# Reading a Nanobody Interface, One Edit at a Time

What makes a small antibody domain grip one particular protein surface? Our target is a DUF4279 domain-containing protein from Pseudomonadota; the name marks a domain of unknown function.

Target sequence: MGIAEHSVVSFRIFGDGLVPSEVTSILGCEPTHSCAKGDIRVGPKTGNKYVEKTGLWSLAAEDRRPEDIPAQILEILGKFPEDPAVWAILRSRYTMDFFCGVFMGSSNDGLEFSPEVLGALSSRGISLSLDIYDPSED

The binder is a nanobody of 116 residues, numbered sequentially from its first residue.

Starting design: QVQLQESGGGLVQPGGSLRLSCAASGDISNINSVGWYRQSPGKQRELVATIFIEGLTYHVYSVKGRFTISRENAKNAWYLQMNSLKPEDTGVYYCHALDFRRRHSWGQGTQVTVSS

Folding the sequences together gives this model.
Amino acid sequence: MGIAEHSVVSFRIFGDGLVPSEVTSILGCEPTHSCAKGDIRVGPKTGNKYVEKTGLWSLAAEDRRPEDIPAQILEILGKFPEDPAVWAILRSRYTMDFFCGVFMGSSNDGLEFSPEVLGALSSRGISLSLDIYDPSED
Amino acid sequence: QVQLQESGGGLVQPGGSLRLSCAASGDISNINSVGWYRQSPGKQRELVATIFIEGLTYHVYSVKGRFTISRENAKNAWYLQMNSLKPEDTGVYYCHALDFRRRHSWGQGTQVTVSS
Repeated sequence: MGIAEHSVVSFRIFGDGLVPSEVTSILGCEPTHSCAKGDIRVGPKTGNKYVEKTGLWSLAAEDRRPEDIPAQILEILGKFPEDPAVWAILRSRYTMDFFCGVFMGSSNDGLEFSPEVLGALSSRGISLSLDIYDPSED
Repeated sequence: QVQLQESGGGLVQPGGSLRLSCAASGDISNINSVGWYRQSPGKQRELVATIFIEGLTYHVYSVKGRFTISRENAKNAWYLQMNSLKPEDTGVYYCHALDFRRRHSWGQGTQVTVSS
């Protein structure tokens, strides 16, 4: 089975009521990026205001070359509490996924997820989202 | 819906440099990643580089070490610094955005021509 050239993985939590500091406290881990609904960004050149339309809390894993999405998922989950009560709370309040950018090295590469990884996602209510990129040079 | 506008293309000699800019407007709060693609005459559009909201980047092998994708701190503009340009880099360069709901947005493209 061919292995993709590179993978990037981030864990993401979305919600209109998301308060980033509360999620950080619950998970015991600082995010790579976060915002609350209603946060304002100002364009440095134009002065235009852009308002965040939903809350976001995300944490990126170390990227991998070649691809190793399962390891990146376990890296991120290893930073969080395992307590099912924590995940029941998060699942009741928010939408959660692992975003996975997959950079193929050939026209025919494969991905494999173990039952352990799939079970960890399912039990926490976390979706798997893949964005797959063609090989750049054939 | 996100609107993207590229600028900074032009004619340059081999070995030269250009900096492409991509300005985003509209519903930019949901952008997960921005990338640059290029289309050479007679070829399909191909990925050049991508930057994700968390700051991770990917550059295709043919441009690695020569091109650098980056972004503004306010996350409403992105750049492609292109150094050591070669004739094979000639093409139309497109800015691309992917949002959290997996919707794609494309710019109109900016022409880059590398010739003596």

Every structure and every binding effect discussed here is a computer prediction, not a laboratory measurement.

How does the starting design sit? Its second binding loop, CDR2, lies over the target's strands. There the binder's Phe52 rests against the target's Val8, Phe99 and Phe103, while the binder's Glu54 hydrogen-bonds to the target's Ser10 and Ser58. CDR1 reaches the target's Tyr50, Glu52 and Lys53, and CDR3 places Phe100 near the target's Phe14 and Leu56. Each edit below is made on the best design so far, the incumbent, and judged against it.

## 1. Leucine 56 to tyrosine

Binder residue 56 sits in CDR2. What happens if leucine 56 becomes tyrosine, trading a compact greasy side chain for a larger aromatic one? Predicted binding is weaker, and the starting design remains the incumbent. Leu56 packs against the target's Val8 and Ala60; the model finds no clear placement for the tyrosine. Perhaps the added bulk is hard to fit against these small residues.

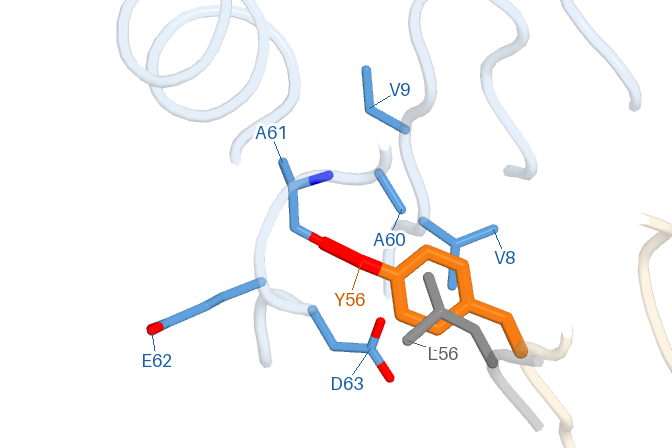
Leucine 56 to tyrosine, with the old side chain in gray, the new one in orange and target residues, including Val8, Ala60 and Asp63, in blue. In every panel, a dashed line is a polar contact in that particular model; some don't hold up in repeat predictions, and the text doesn't count them.

## 2. Isoleucine 28 to leucine, glutamate 54 to tyrosine, threonine 57 to serine, leucine 98 to lysine

Can four edits spread over all three loops work together? This design is predicted to bind more weakly, so the incumbent stays. Before the change, Ile28 packs on the target's Tyr50, Leu98 on its Asp131, and Glu54 bonds to its Ser10 and Ser58; Thr57 makes only slight contact with its His6. None of the four new side chains settles into a clear position. Losing the charged Glu54 may hurt, but the edits came together and the blame cannot be divided.

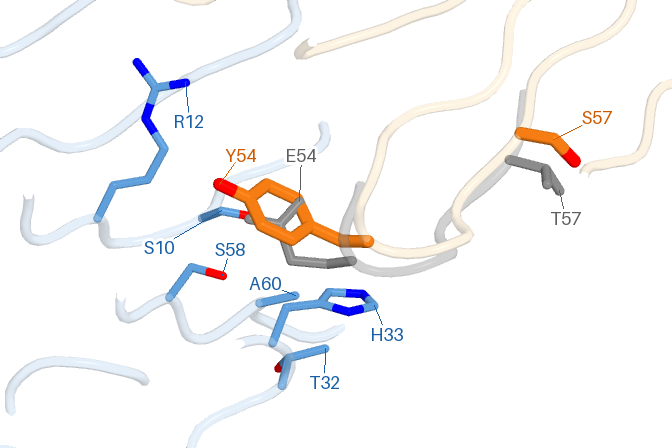
Glutamate 54 to tyrosine and threonine 57 to serine, near the target's Ser10, Thr32, Ser58 and Ala60.

## 3. Asparagine 32 to tryptophan

Now CDR1. What if the small, polar asparagine 32 gives way to tryptophan, the largest side chain available? Predicted binding is much stronger, and this design becomes the incumbent. The asparagine makes one hydrogen bond, to the target's Arg12. The tryptophan gives that up and lies against the target's Ser10, Arg12, Ser58 and Phe99. Its broad aromatic surface probably covers more of the target than asparagine can. Nearby, the binder's Tyr58 and Val60 also gain contact with the target's Pro135.

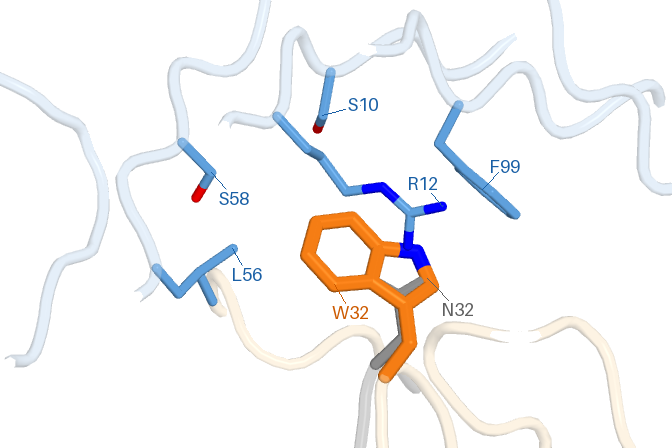
Asparagine 32 to tryptophan, near the target's Ser10, Arg12, Leu56, Ser58 and Phe99.

## 4. Aspartate 27 to glutamate

Aspartate 27, also in CDR1, forms a salt bridge with the target's Lys53. Does glutamate, with the same charge on a longer side chain, do as well? Predicted binding is essentially unchanged, and the incumbent is kept. Yet the glutamate holds no steady contact with the target. The salt bridge therefore seems to contribute little to the prediction.

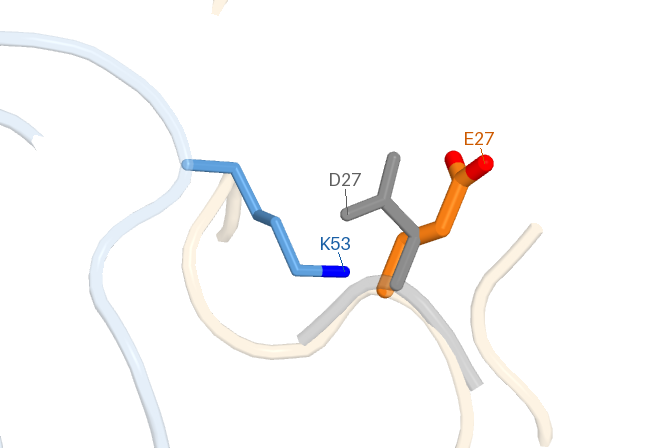
Aspartate 27 to glutamate, near the target's Lys53.

## 5. Histidine 104 to tyrosine

Histidine 104 lies at the end of CDR3. Would tyrosine there find something to hold? The edit is predicted to be harmless, neither helping nor hurting, and the incumbent carries on. The histidine only grazes the target's Asp131, and the tyrosine makes no steady contact at all. With so little at stake before or after, a flat result is unsurprising.

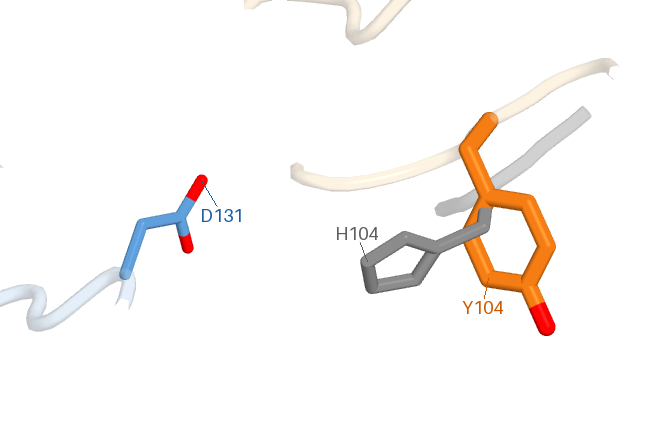
Histidine 104 to tyrosine, near the target's Asp131.

## 6. Glutamate 54 to leucine

Back to the middle of CDR2, this time with a single edit. Can leucine, similar in size but uncharged and greasy, stand in for glutamate 54? It is predicted to be very harmful, so the incumbent is retained. The glutamate hydrogen-bonds to the target's Ser10 and Ser58 and packs on its Thr32 and Ala60. Leucine cannot make side-chain hydrogen bonds, which likely leaves those serines unsatisfied, and its own position is unclear in the model.

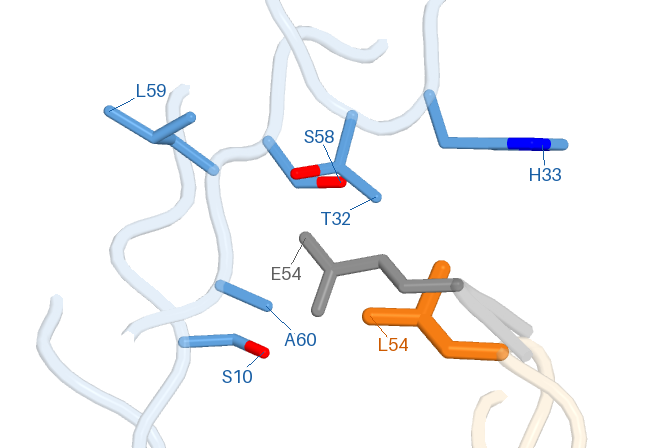
Glutamate 54 to leucine, near the target's Ser10, Thr32, Ser58 and Ala60.

## 7. Glutamate 54 to glutamine

Is it enough to be polar, then? Glutamine has nearly the shape of glutamate and can still hydrogen-bond, but carries no charge. Once more the predicted effect is strongly negative, and the incumbent does not change. Glutamine keeps the bond to the target's Ser10 and the contact with its Thr32, but loses Ser58 and Ala60. Elsewhere, the binder's Tyr58 and Val60 lose the target's Pro135, and the backbone of Ser62 loses its bond to the target's Glu137. Since shape is nearly preserved, the negative charge itself appears to matter.

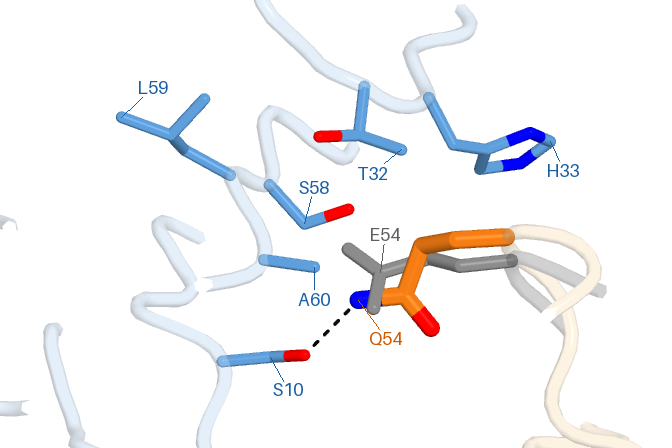
Glutamate 54 to glutamine, near the target's Ser10, Thr32, Ser58 and Ala60.

## 8. Phenylalanine 52 to isoleucine

Phenylalanine 52 is the greasy core of CDR2. Will another greasy residue, isoleucine, do its job? Predicted binding is greatly reduced, and the incumbent stands. The phenylalanine packs against the target's Val8, Phe99 and Phe103, whereas the isoleucine has no well-defined position. Isoleucine is smaller and has no aromatic ring, so it probably fills this greasy patch less well.

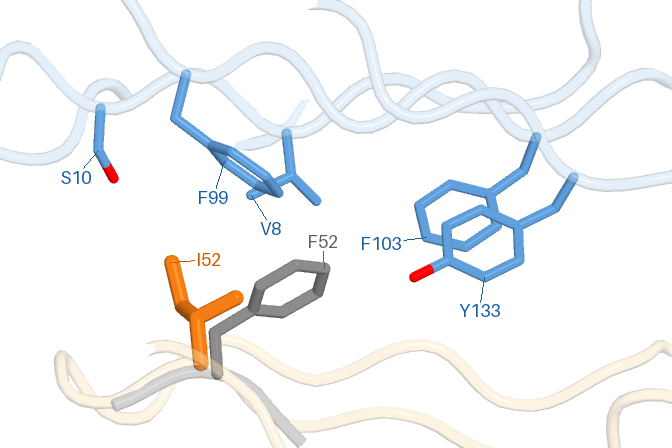
Phenylalanine 52 to isoleucine, near the target's Val8, Phe99, Phe103 and Tyr133.

## 9. Serine 29 to alanine, asparagine 30 to serine, leucine 56 to proline, leucine 98 to tyrosine

What do four edits do when two trim CDR1 and the others reshape CDR2 and CDR3? This design is predicted to bind far more weakly, leaving the incumbent in place. Ser29 loses its hydrogen bond to the backbone of the target's Lys53, a bond alanine's side chain cannot make. Pro56 merely grazes the target's Val8 and Asp63, where Leu56 packed firmly. Tyr98 keeps the target's Asp131 but loses its Phe99, and position 30 had little contact to lose. Which loss weighs most cannot be told.

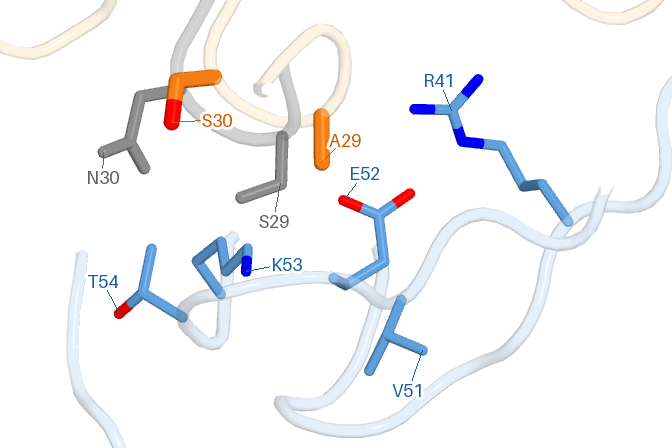
Serine 29 to alanine and asparagine 30 to serine, near the target's Glu52, Lys53 and Thr54.

## 10. Isoleucine 53 to threonine

Isoleucine 53, in CDR2, faces the target's His33. Threonine is similar in shape but more polar: does the swap pass unnoticed? No, predicted binding is weaker, and the incumbent holds its place. Threonine still touches the target's His33, so the direct contact explains little. Two contacts fade elsewhere: the binder's Trp32 with the target's Ser58, and the binder's Phe100 with its Thr54. Threonine's less greasy surface may also play a part.

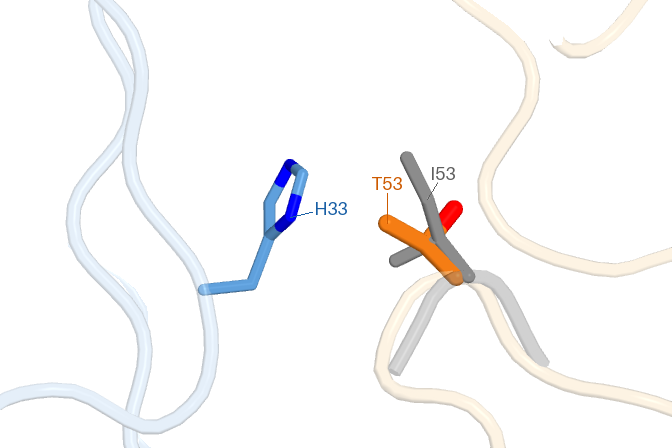
Isoleucine 53 to threonine, near the target's His33.

## 11. Tryptophan 32 to asparagine, tyrosine 58 to alanine, arginine 101 to asparagine, arginine 102 to glycine

Suppose residue 32 returns to asparagine while three other side chains shrink. How much grip survives? Predicted binding is far weaker, and the incumbent is not replaced. The edits remove Trp32's broad packing, Tyr58's hydrogen bond to the target's Glu5 and its packing on His6, Phe103 and Pro135, and Arg102's bonds to Ser129 and the backbone of Leu130. Arg101 had no steady contact. Alanine and glycine are too small to replace what they remove, though the shares of the damage stay unknown.

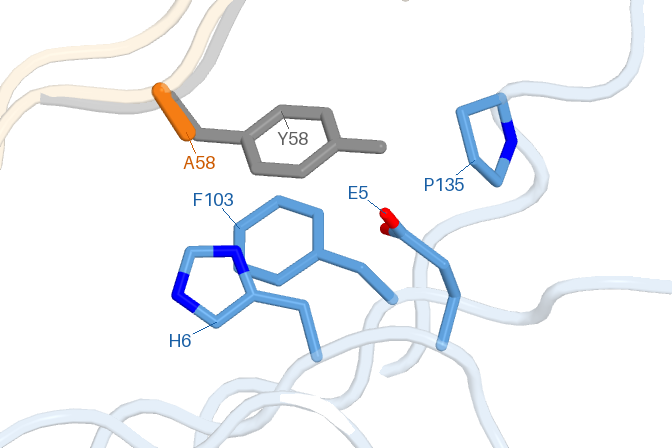
Tyrosine 58 to alanine, laid onto the earlier design's pose, near the target's Glu5, His6, Phe103 and Pro135.

## 12. Serine 29 to glutamate, leucine 98 to tryptophan

Could a charge in CDR1 and a large ring in CDR3 add grip? Together they are predicted to be severely harmful, and the incumbent remains. Ser29 touches the target's Glu52 and Lys53, and Leu98 its Phe99 and Asp131; neither replacement finds a clear position. A negative charge beside the target's Glu52 may be unwelcome, although Lys53 is also near and the tryptophan could be equally at fault.

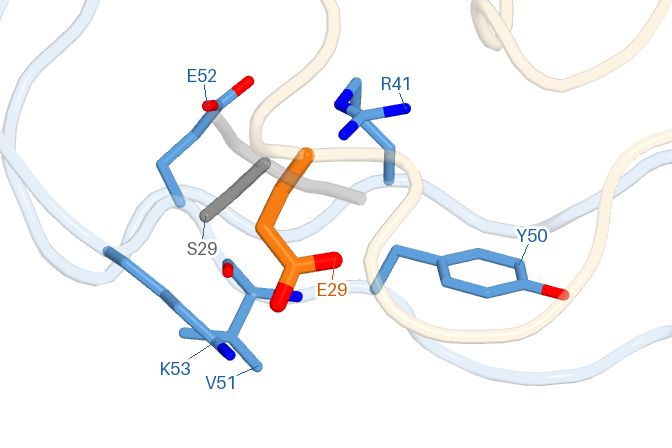
Serine 29 to glutamate, near the target's Tyr50, Glu52 and Lys53.

## 13. Phenylalanine 52 to proline

We return to phenylalanine 52. What if it becomes proline, small and rigid? The predicted effect is again strongly negative, with no change of incumbent. Phenylalanine's packing on the target's Val8, Phe99 and Phe103 has no clear successor. As with isoleucine, the smaller, non-aromatic side chain probably leaves the patch poorly filled.

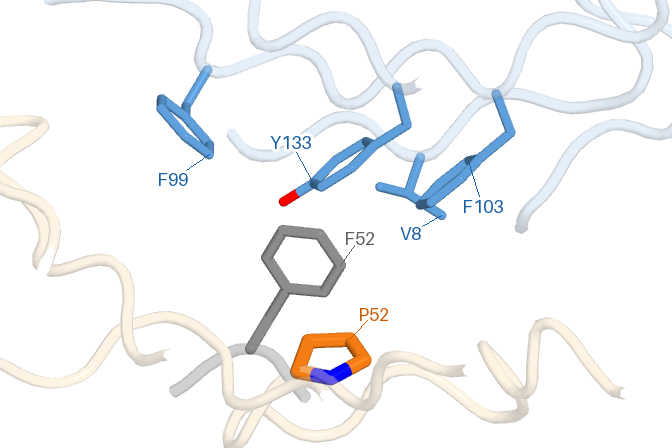
Phenylalanine 52 to proline, near the target's Val8, Phe99, Phe103 and Tyr133.

## 14. Leucine 56 to histidine, leucine 98 to asparagine

Two leucines, one in CDR2 and one in CDR3, become polar. Does the interface tolerate that? Predicted binding is improved, and this design is the new incumbent. His56 keeps the contacts with the target's Val8 and Asp63, adds Ala60, and hydrogen-bonds to Asp63. Asn98 only brushes the target's Asp131 and Tyr133. The new hydrogen bond is a plausible source of the gain, but the two edits were not separated.

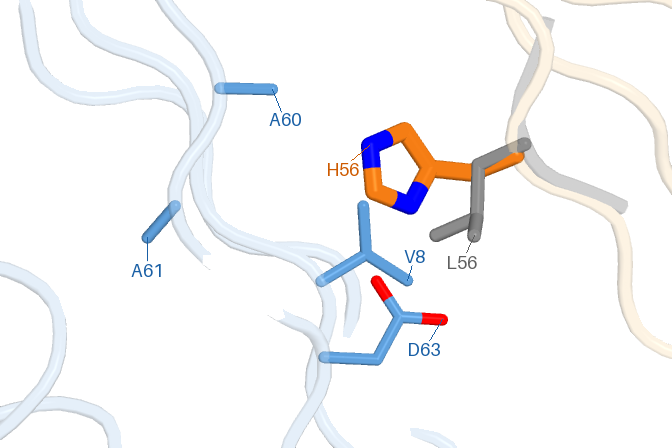
Leucine 56 to histidine, near the target's Val8, Ala60 and Asp63.

## 15. Aspartate 27 to serine, serine 29 to glycine, phenylalanine 100 to leucine, arginine 103 to aspartate

Three of these edits make side chains smaller, and the fourth reverses a charge. Is that a loss of grip? This design is predicted to bind more tightly, and it takes over as incumbent. Ser27 replaces the salt bridge with a backbone hydrogen bond to the target's Lys53. Leu100 still packs on the target's Phe14 and Leu56, and its backbone bonds to Arg12. Gly29 makes little contact, and residue 103 has none that is steady before or after. Meanwhile the unedited Asn30 gains hydrogen bonds to the target's Glu52 and the backbone of its Lys53. The smaller CDR1 side chains may leave room for this, but no single edit can claim the credit.

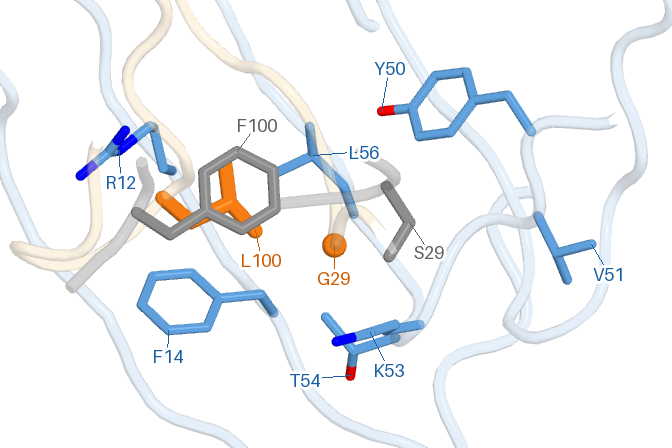
Phenylalanine 100 to leucine and serine 29 to glycine, near the target's Arg12, Phe14, Lys53 and Leu56.

## What this target wants from a binder

The last incumbent is the best design overall, with predicted binding far stronger than the starting design's.

Final design: QVQLQESGGGLVQPGGSLRLSCAASGSIGNIWSVGWYRQSPGKQRELVATIFIEGHTYHVYSVKGRFTISRENAKNAWYLQMNSLKPEDTGVYYCHANDLRRDHSWGQGTQVTVSS

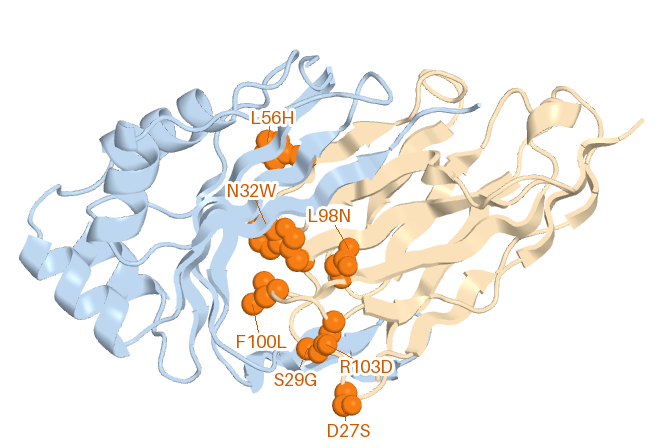
The whole final complex, with the target in pale blue, the binder in pale orange and the side chains that differ from the start as orange spheres.

What do the predictions favor? First, large aromatic side chains over the target's greasy strands: phenylalanine at binder position 52, where isoleucine and proline both fail, and tryptophan at 32, the clearest single gain. Tyrosine 58 appears valuable too, though it was removed only alongside other edits.

Second, a negative charge at position 54, facing the target's Ser10 and Ser58. Leucine and glutamine each cost much predicted binding, and tyrosine fared poorly in a group.

Third, a mid-sized side chain at 56 that can pack on the target's Val8 and reach its Asp63. Histidine looks best, but arrived with another edit; tyrosine alone did worse, and proline sat in a losing group. At 53, isoleucine is favored over threonine.

The edges are more forgiving. Position 27 tolerates glutamate, and 104 tolerates tyrosine. Small residues at 27 and 29, and leucine at 100, belong to a winning group, so their separate worth is unknown. At 98, lysine, tyrosine and tryptophan appear only in losing groups and asparagine in a winning one, a hint rather than a rule.

What should be avoided? Above all, removing the charge at 54 or shrinking the aromatic residue at 52.